Designing a nanobody against a putative cupin domain-containing protein

Our target is a putative cupin domain-containing protein from Pseudomonadota: MSGNLFAGLPSAPEADEHFEQLHAGAGVRIERIVSTGQCSPPGFWYEQPDDEWVVLLSGSAQLRLADEAAPRMLRPGDWVFIPARARHRVEATDPEQVSVWLAVHLPAATV

We start from this nanobody, numbered sequentially along its chain: QVQLVESGGGLVQAGGSLRLSCAASGFTNNNYAMGWYRQAPGKQRELVAAISYNGRTIYADFVEGRFTISRGNAKNTVYLQMNSLSVEDTAVYYCATEKGRYTFIRPDYWGQGTQVTVSS

The two are predicted to dock like this:
Amino acid sequence: MSGNLFAGLPSAPEADEHFEQLHAGAGVRIERIVSTGQCSPPGFWYEQPDDEWVVLLSGSAQLRLADEAAPRMLRPGDWVFIPARARHRVEATDPEQVSVWLAVHLPAATV
Amino acid sequence: QVQLVESGGGLVQAGGSLRLSCAASGFTNNNYAMGWYRQAPGKQRELVAAISYNGRTIYADFVEGRFTISRGNAKNTVYLQMNSLSVEDTAVYYCATEKGRYTFIRPDYWGQGTQVTVSS
């Protein structure tokens, strides 16, 4: 099975982001996220039981981790590791380009 | 006909726990997010927690790690485990769904609600 992460993208801005599961198995989930200028609503935080590794492939974004003073400014090729239970939100995505993300969710590592 | 049936509400002392459940029926597929909103007297309905069809979870700020949302294997049931409850958590809790792959910002269907009352 194969595909292209840039296929089937919206031609116009949409009200909500698209989340598409590409694969799941052995506790791992791989998803594509497509943003057309959305951001996390005020007071909404993602908080997952799993580790998340996420890369921005097109567009731009500002990713806020709750324990950091400022958002991280992301451009294509930038990746972030978000540990399990770390609260995070997307403060902005590119208002003029489609932003494509690839996220990998992994069982949390025991240290 | 889409139906959402909540259960698990009730009276609990502060510091206690409740587990809310919601069963959805009447959908043609599992491509919907499920979640919980609450409404205290005199306040607007507010998001508590949501889970997308692919397992991504969102929590409101006030949850502060106390609540956990989960989805049953058949994906037509959602649970809210509420721990360390305080009087500020007293509200009617509504199950809701949003069809498609969207984040849980604009639910399409609502349950009738279940009362949660936290006594001091």

Every structure and binding outcome here is a computer prediction, not a measurement.

We begin with T57R, in the binder's CDR2 loop. The threonine hydrogen-bonds to the target's Q48 and the backbone of its E47. The variant is a keeper, predicted to bind better, and becomes the running best. R57 makes backbone hydrogen bonds with both residues and rests against target P49. That added packing may outweigh a contact lost between binder I105 and target P41.

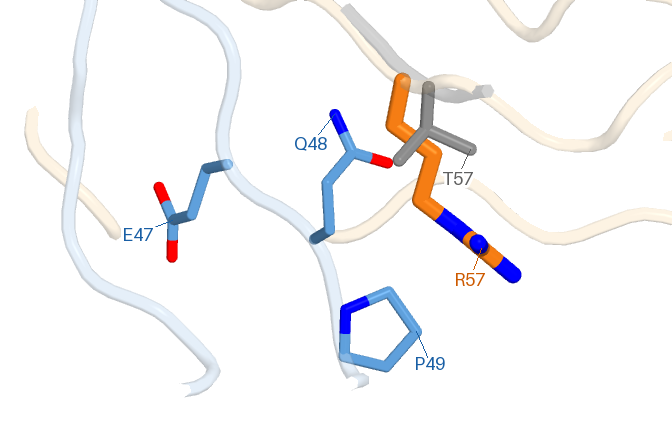
T57R beside target E47, Q48 and P49, with the old side chain gray, the new one orange and the target's residues blue. Throughout, dashed lines are the polar contacts of just the one model drawn; the text goes by what most predictions agree on, which may be fewer bonds.

Next door, we try R56K. This arginine lies against the target's F19 and Y46, forms salt bridges with E31 and E52, and hydrogen-bonds to H105. The variant is expected to lose affinity. Lysine keeps only F19 and E52, although binder Y53 and N54 gain hydrogen bonds. Its single amine probably cannot span the partners that arginine's broad tip reaches.

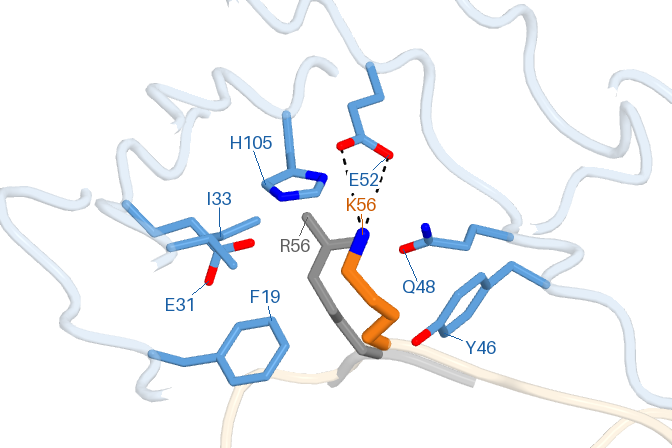
R56K among target F19, E31, Y46, E52 and H105.

Now R57E replaces the arginine lying along target E47, Q48 and P49. Against the running best, it is predicted to leave a far poorer binder. No reliable bound arrangement emerges, but repulsion from the target's acidic E47 is a plausible cause.

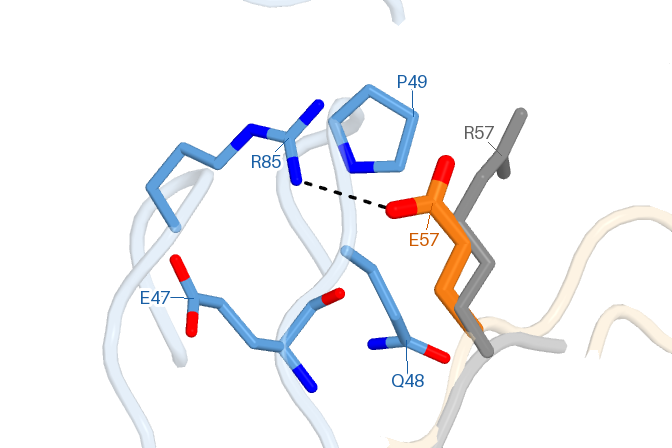
R57E with target E47, Q48, P49 and R85.

This step pairs I58L in CDR2 with F104Y in CDR3. I58 touches target Y46, while F104 has no lasting partner. The change increases predicted affinity, and we carry both swaps forward. L58 nestles against the target's F44, W45 and Y46, and Y104 remains free. Leucine's shape may suit that aromatic stretch, though neither swap is tested alone.

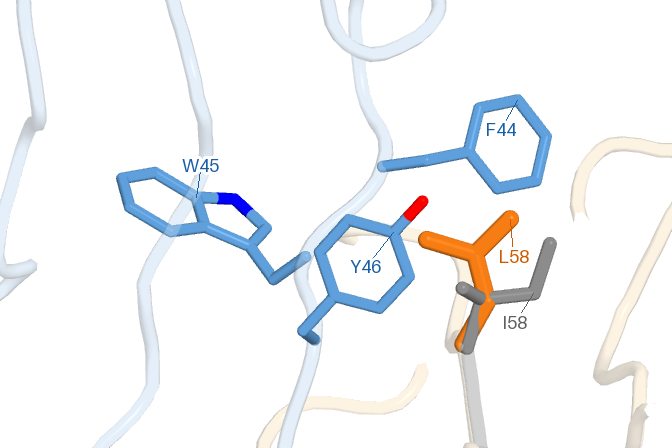
I58L beside target F44, W45 and Y46.

Consider N54H, Y59R and I105L together. N54's backbone bonds to target R29, Y59 pairs backbones with target W45 and leans on E47, and I105 grazes target D16. We drop this variant, which is modelled to bind far worse. H54 loses the hydrogen bond and L105 holds nothing, while R59 keeps its backbone pairing and gains a salt bridge to target E47. A new charge pair, it seems, guarantees little.

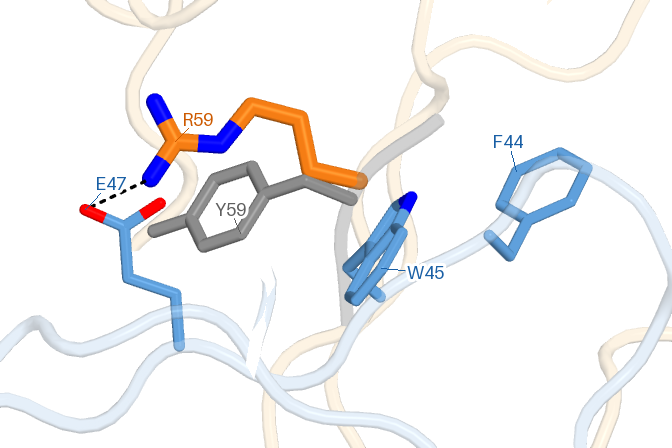
Y59R with target F44, W45 and E47.

In CDR3, T103P replaces a threonine that only brushes target D16 and Y46. The variant is expected to keep roughly the affinity of the running best, so we leave it aside. Proline finds no steady partner, and presumably little was there to lose.

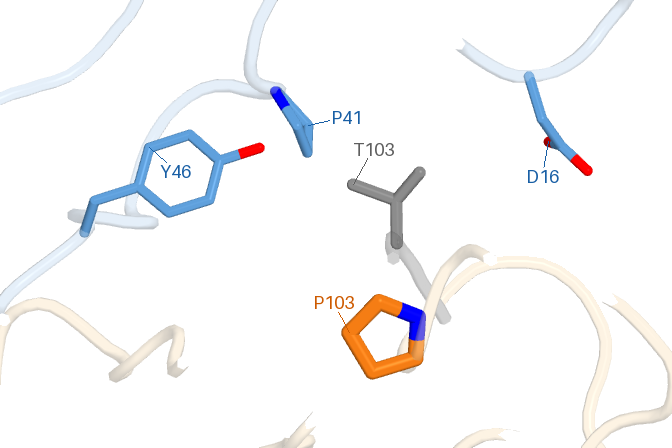
T103P near target D16, P41 and Y46.

In the same loop, R101G removes an arginine with no persistent target contact. This is predicted to leave binding essentially unchanged, and the running best stands. Glycine makes no stable contact either, suggesting that this side chain matters little.

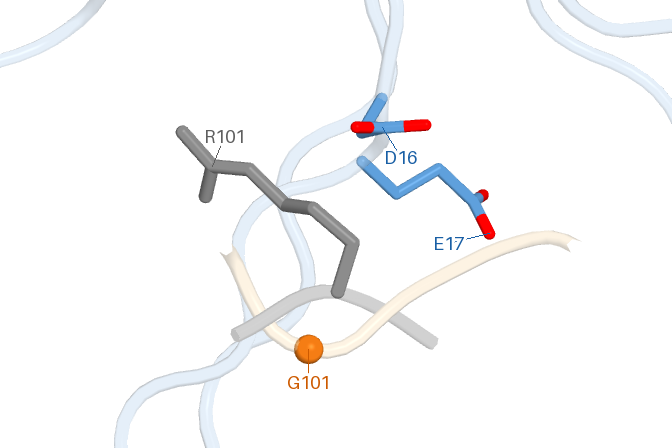
R101G near target D16 and E17.

What about R57T, restoring the original threonine where arginine meets target E47, Q48 and P49? The change sharply decreases computed affinity. Threonine manages only a hydrogen bond to the E47 backbone, so the long arginine may help seat this whole segment.

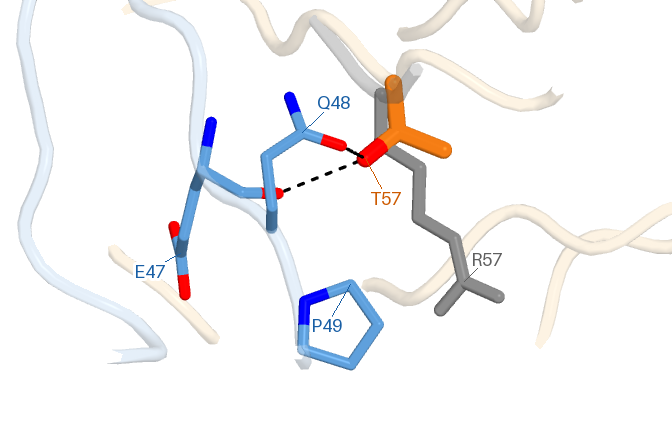
R57T beside target E47, Q48 and P49.

R56G strips away the side chain that holds the target's F19, E31, E52 and H105. This one is a drop, predicted to bind far worse. The binder has no convincing placement, plausibly because the salt bridges are gone and glycine loosens the loop.

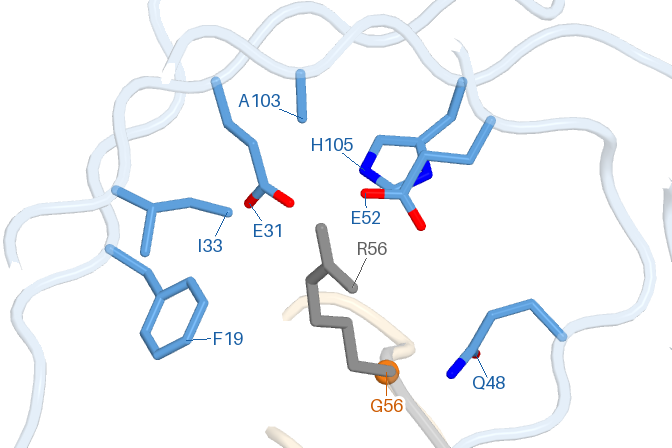
R56G laid onto the earlier design's pose, with target F19, E31, E52 and H105.

We revisit R56K, now with L58 and Y104 present and the arginine holding those same partners. The variant is again expected to lose affinity. Here lysine merely rests on target Y46, which suggests that positive charge alone is not enough.

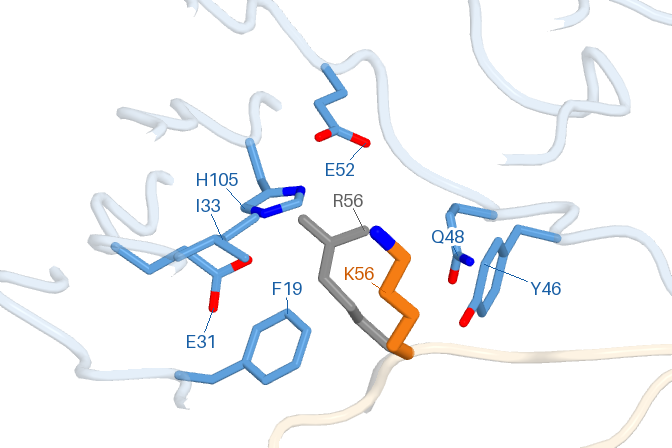
R56K among target F19, E31, Y46, E52 and H105.

Y59D changes the tyrosine that pairs with target W45 and lies against E47. Against the running best, we get a much poorer predicted binder. There is no trustworthy complex to inspect, but aspartate would remove the ring and bring negative charge toward E47.

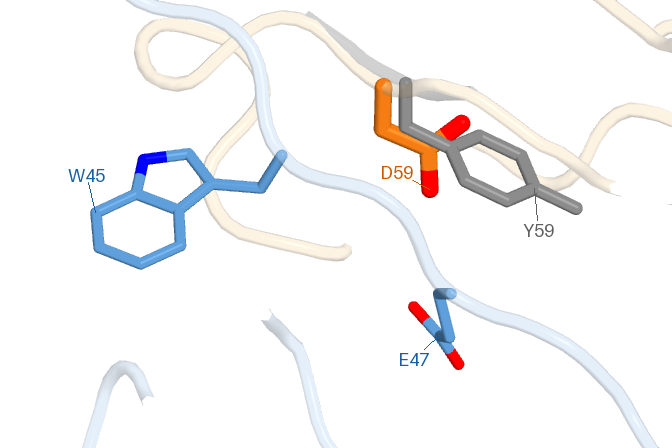
Y59D beside target W45 and E47.

Now we combine G55D, R56K and Y59H. G55 skims target Q48, R56 bridges target E31 and E52, and Y59 lies along target W45 and E47. The change greatly decreases modelled affinity, and the binding geometry is uncertain. R56K is costly by itself, and another acid near this acidic surface may add to the damage.

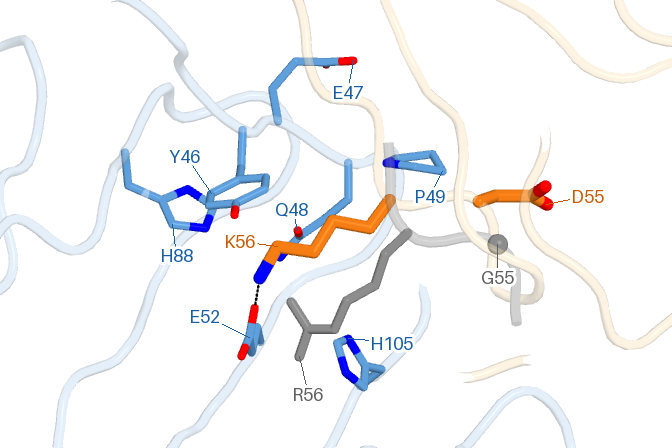
R56K and G55D with target Y46, E47, Q48 and E52.

Next come G55R, R57H and Y102I. G55 is at the edge of target Q48, R57 runs along target E47 to P49, and Y102 touches target F19. The variant is a drop, with far weaker predicted binding. The new residues keep those contacts, so they offer little explanation. Elsewhere, binder R56 loses its bond to target H105 and binder D61 its packing on target G43, perhaps reflecting a shifted fit.

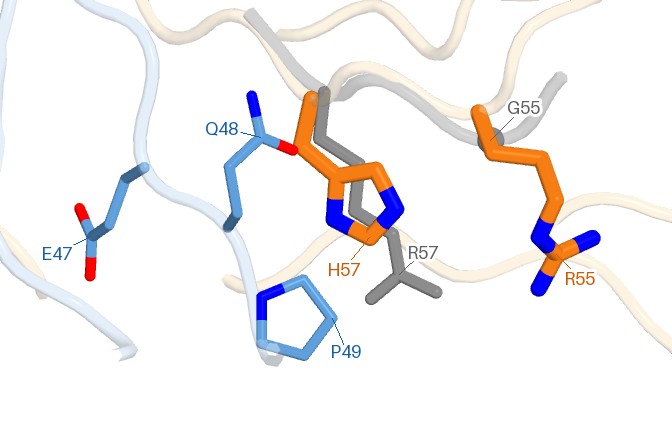
R57H and G55R beside target E47, Q48 and P49.

R56L, R57K and R101S replace three arginines: one bridging target E31 and E52, one against target P49, and one unengaged. The variant is expected to lose a great deal of affinity, and it cannot be placed with confidence. Leucine's inability to form salt bridges is a likely contributor, though we cannot separate the swaps.

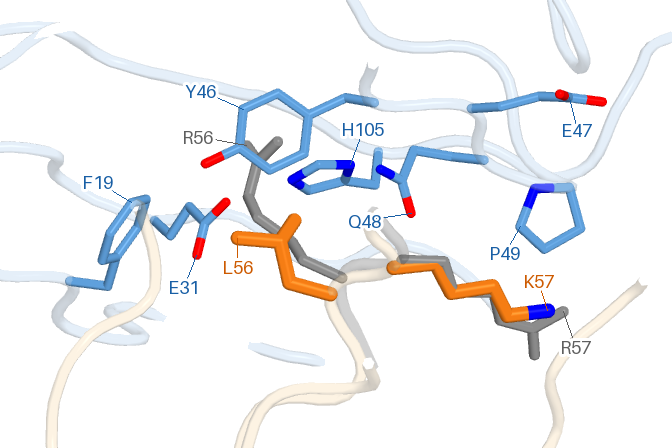
R56L and R57K laid onto the earlier design's pose, with target F19, E31, E47 and P49.

Take R56P, Y59H and R101Y. R56 engages target E31 and E52, Y59 meets target W45 and E47, and R101 has no regular partner. The trio is predicted to leave a far poorer binder than the running best. No dependable structure results. Proline removes the charge and constrains the backbone, which could disturb CDR2.

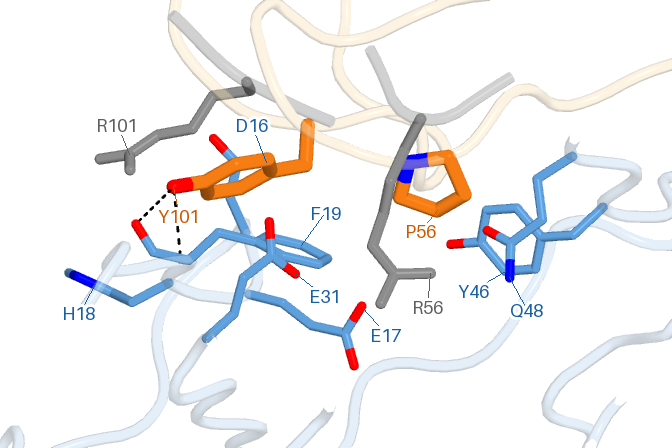
R56P and R101Y with target D16, E17, F19 and E31.

R57T and L58I undo two earlier swaps, and Y102G joins them. The outgoing residues cover target P49, the F44 to Y46 stretch, and F19, respectively. The change strongly decreases predicted affinity. T57 still makes hydrogen bonds but leaves P49, I58 gives up W45, and G102 loses F19. Binder A60 and D61 also shed contacts, and fresh packing on target F19 by binder Y53 and T103 apparently cannot compensate.

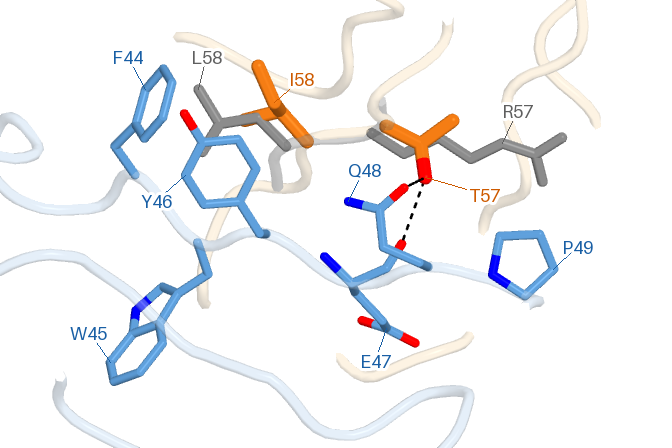
R57T and L58I along target F44 through P49.

R56N puts a short, neutral amide where arginine reaches target F19, E31, E52 and H105. We drop it, as it is predicted to bind worse. Asparagine makes only glancing contacts, probably lacking both the reach and the charge for this site.

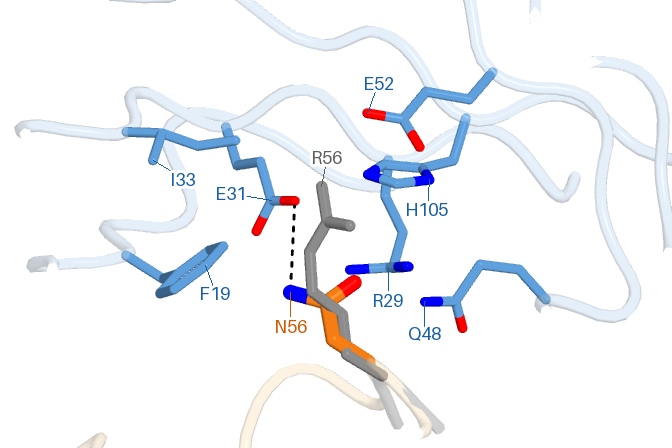
R56N among target F19, R29, E31, Q48 and H105.

Now take G55F, T103P and P107G. G55 lightly touches target Q48, T103 brushes target D16 and Y46, and P107 has no settled contact. The variant is expected to gain a great deal of affinity, and it becomes the running best. P103 now sits against target F19 and Y46, while F55 only grazes target R29 and Q48, and G107 stays unengaged. Binder L58 also gains target P41, and binder Y104 gains target F44. Since T103P alone made little difference, the swaps may cooperate, perhaps with glycine letting CDR3 settle differently, but none can claim the credit individually.

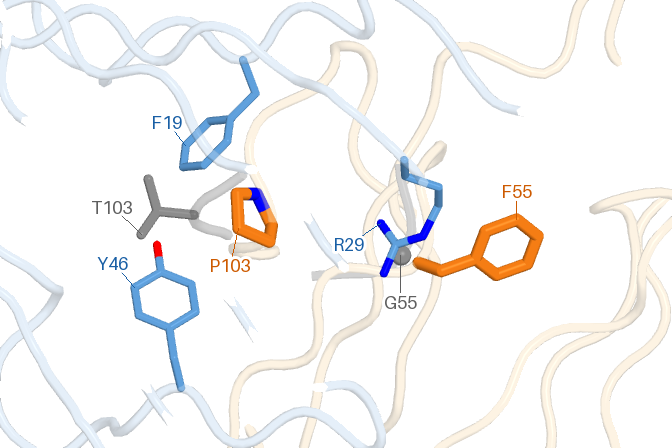
T103P and G55F with target F19, R29 and Y46, the old binder laid onto the new pose.

That is our best design overall. It carries G55F, T57R, I58L, T103P, F104Y and P107G, and is predicted to bind far better than the starting nanobody, with a confidently modelled interface.

Here is its sequence: QVQLVESGGGLVQAGGSLRLSCAASGFTNNNYAMGWYRQAPGKQRELVAAISYNFRRLYADFVEGRFTISRGNAKNTVYLQMNSLSVEDTAVYYCATEKGRYPYIRGDYWGQGTQVTVSS

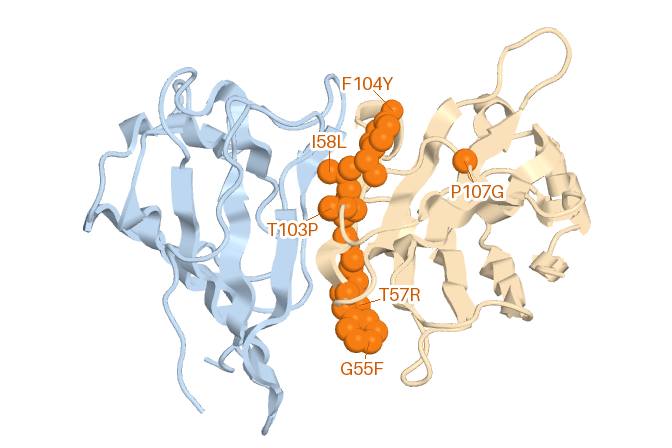
The final complex, with the target pale blue, the binder pale orange and side chains that differ from the start as orange spheres.

So what does this target want? The predictions favor an interface built around CDR2. They prefer arginine at binder position 56, spanning target E31, E52 and H105, and arginine at 57, lying against target P49. They favor retaining the backbone pairing of binder R57, Y59 and framework D61 with target E47, W45 and G43.

They also favor nonpolar and aromatic cover for the target's F19, P41 and F44 to Y46. In the best design this comes largely from binder L58, Y102, P103 and Y104, with F55 and G107 in the same package, while binder R106 forms a salt bridge with target D16. The predictions argue against replacing R56, even with lysine, against returning position 57 to threonine, and against acids at 57 or 59, beside the target's E47.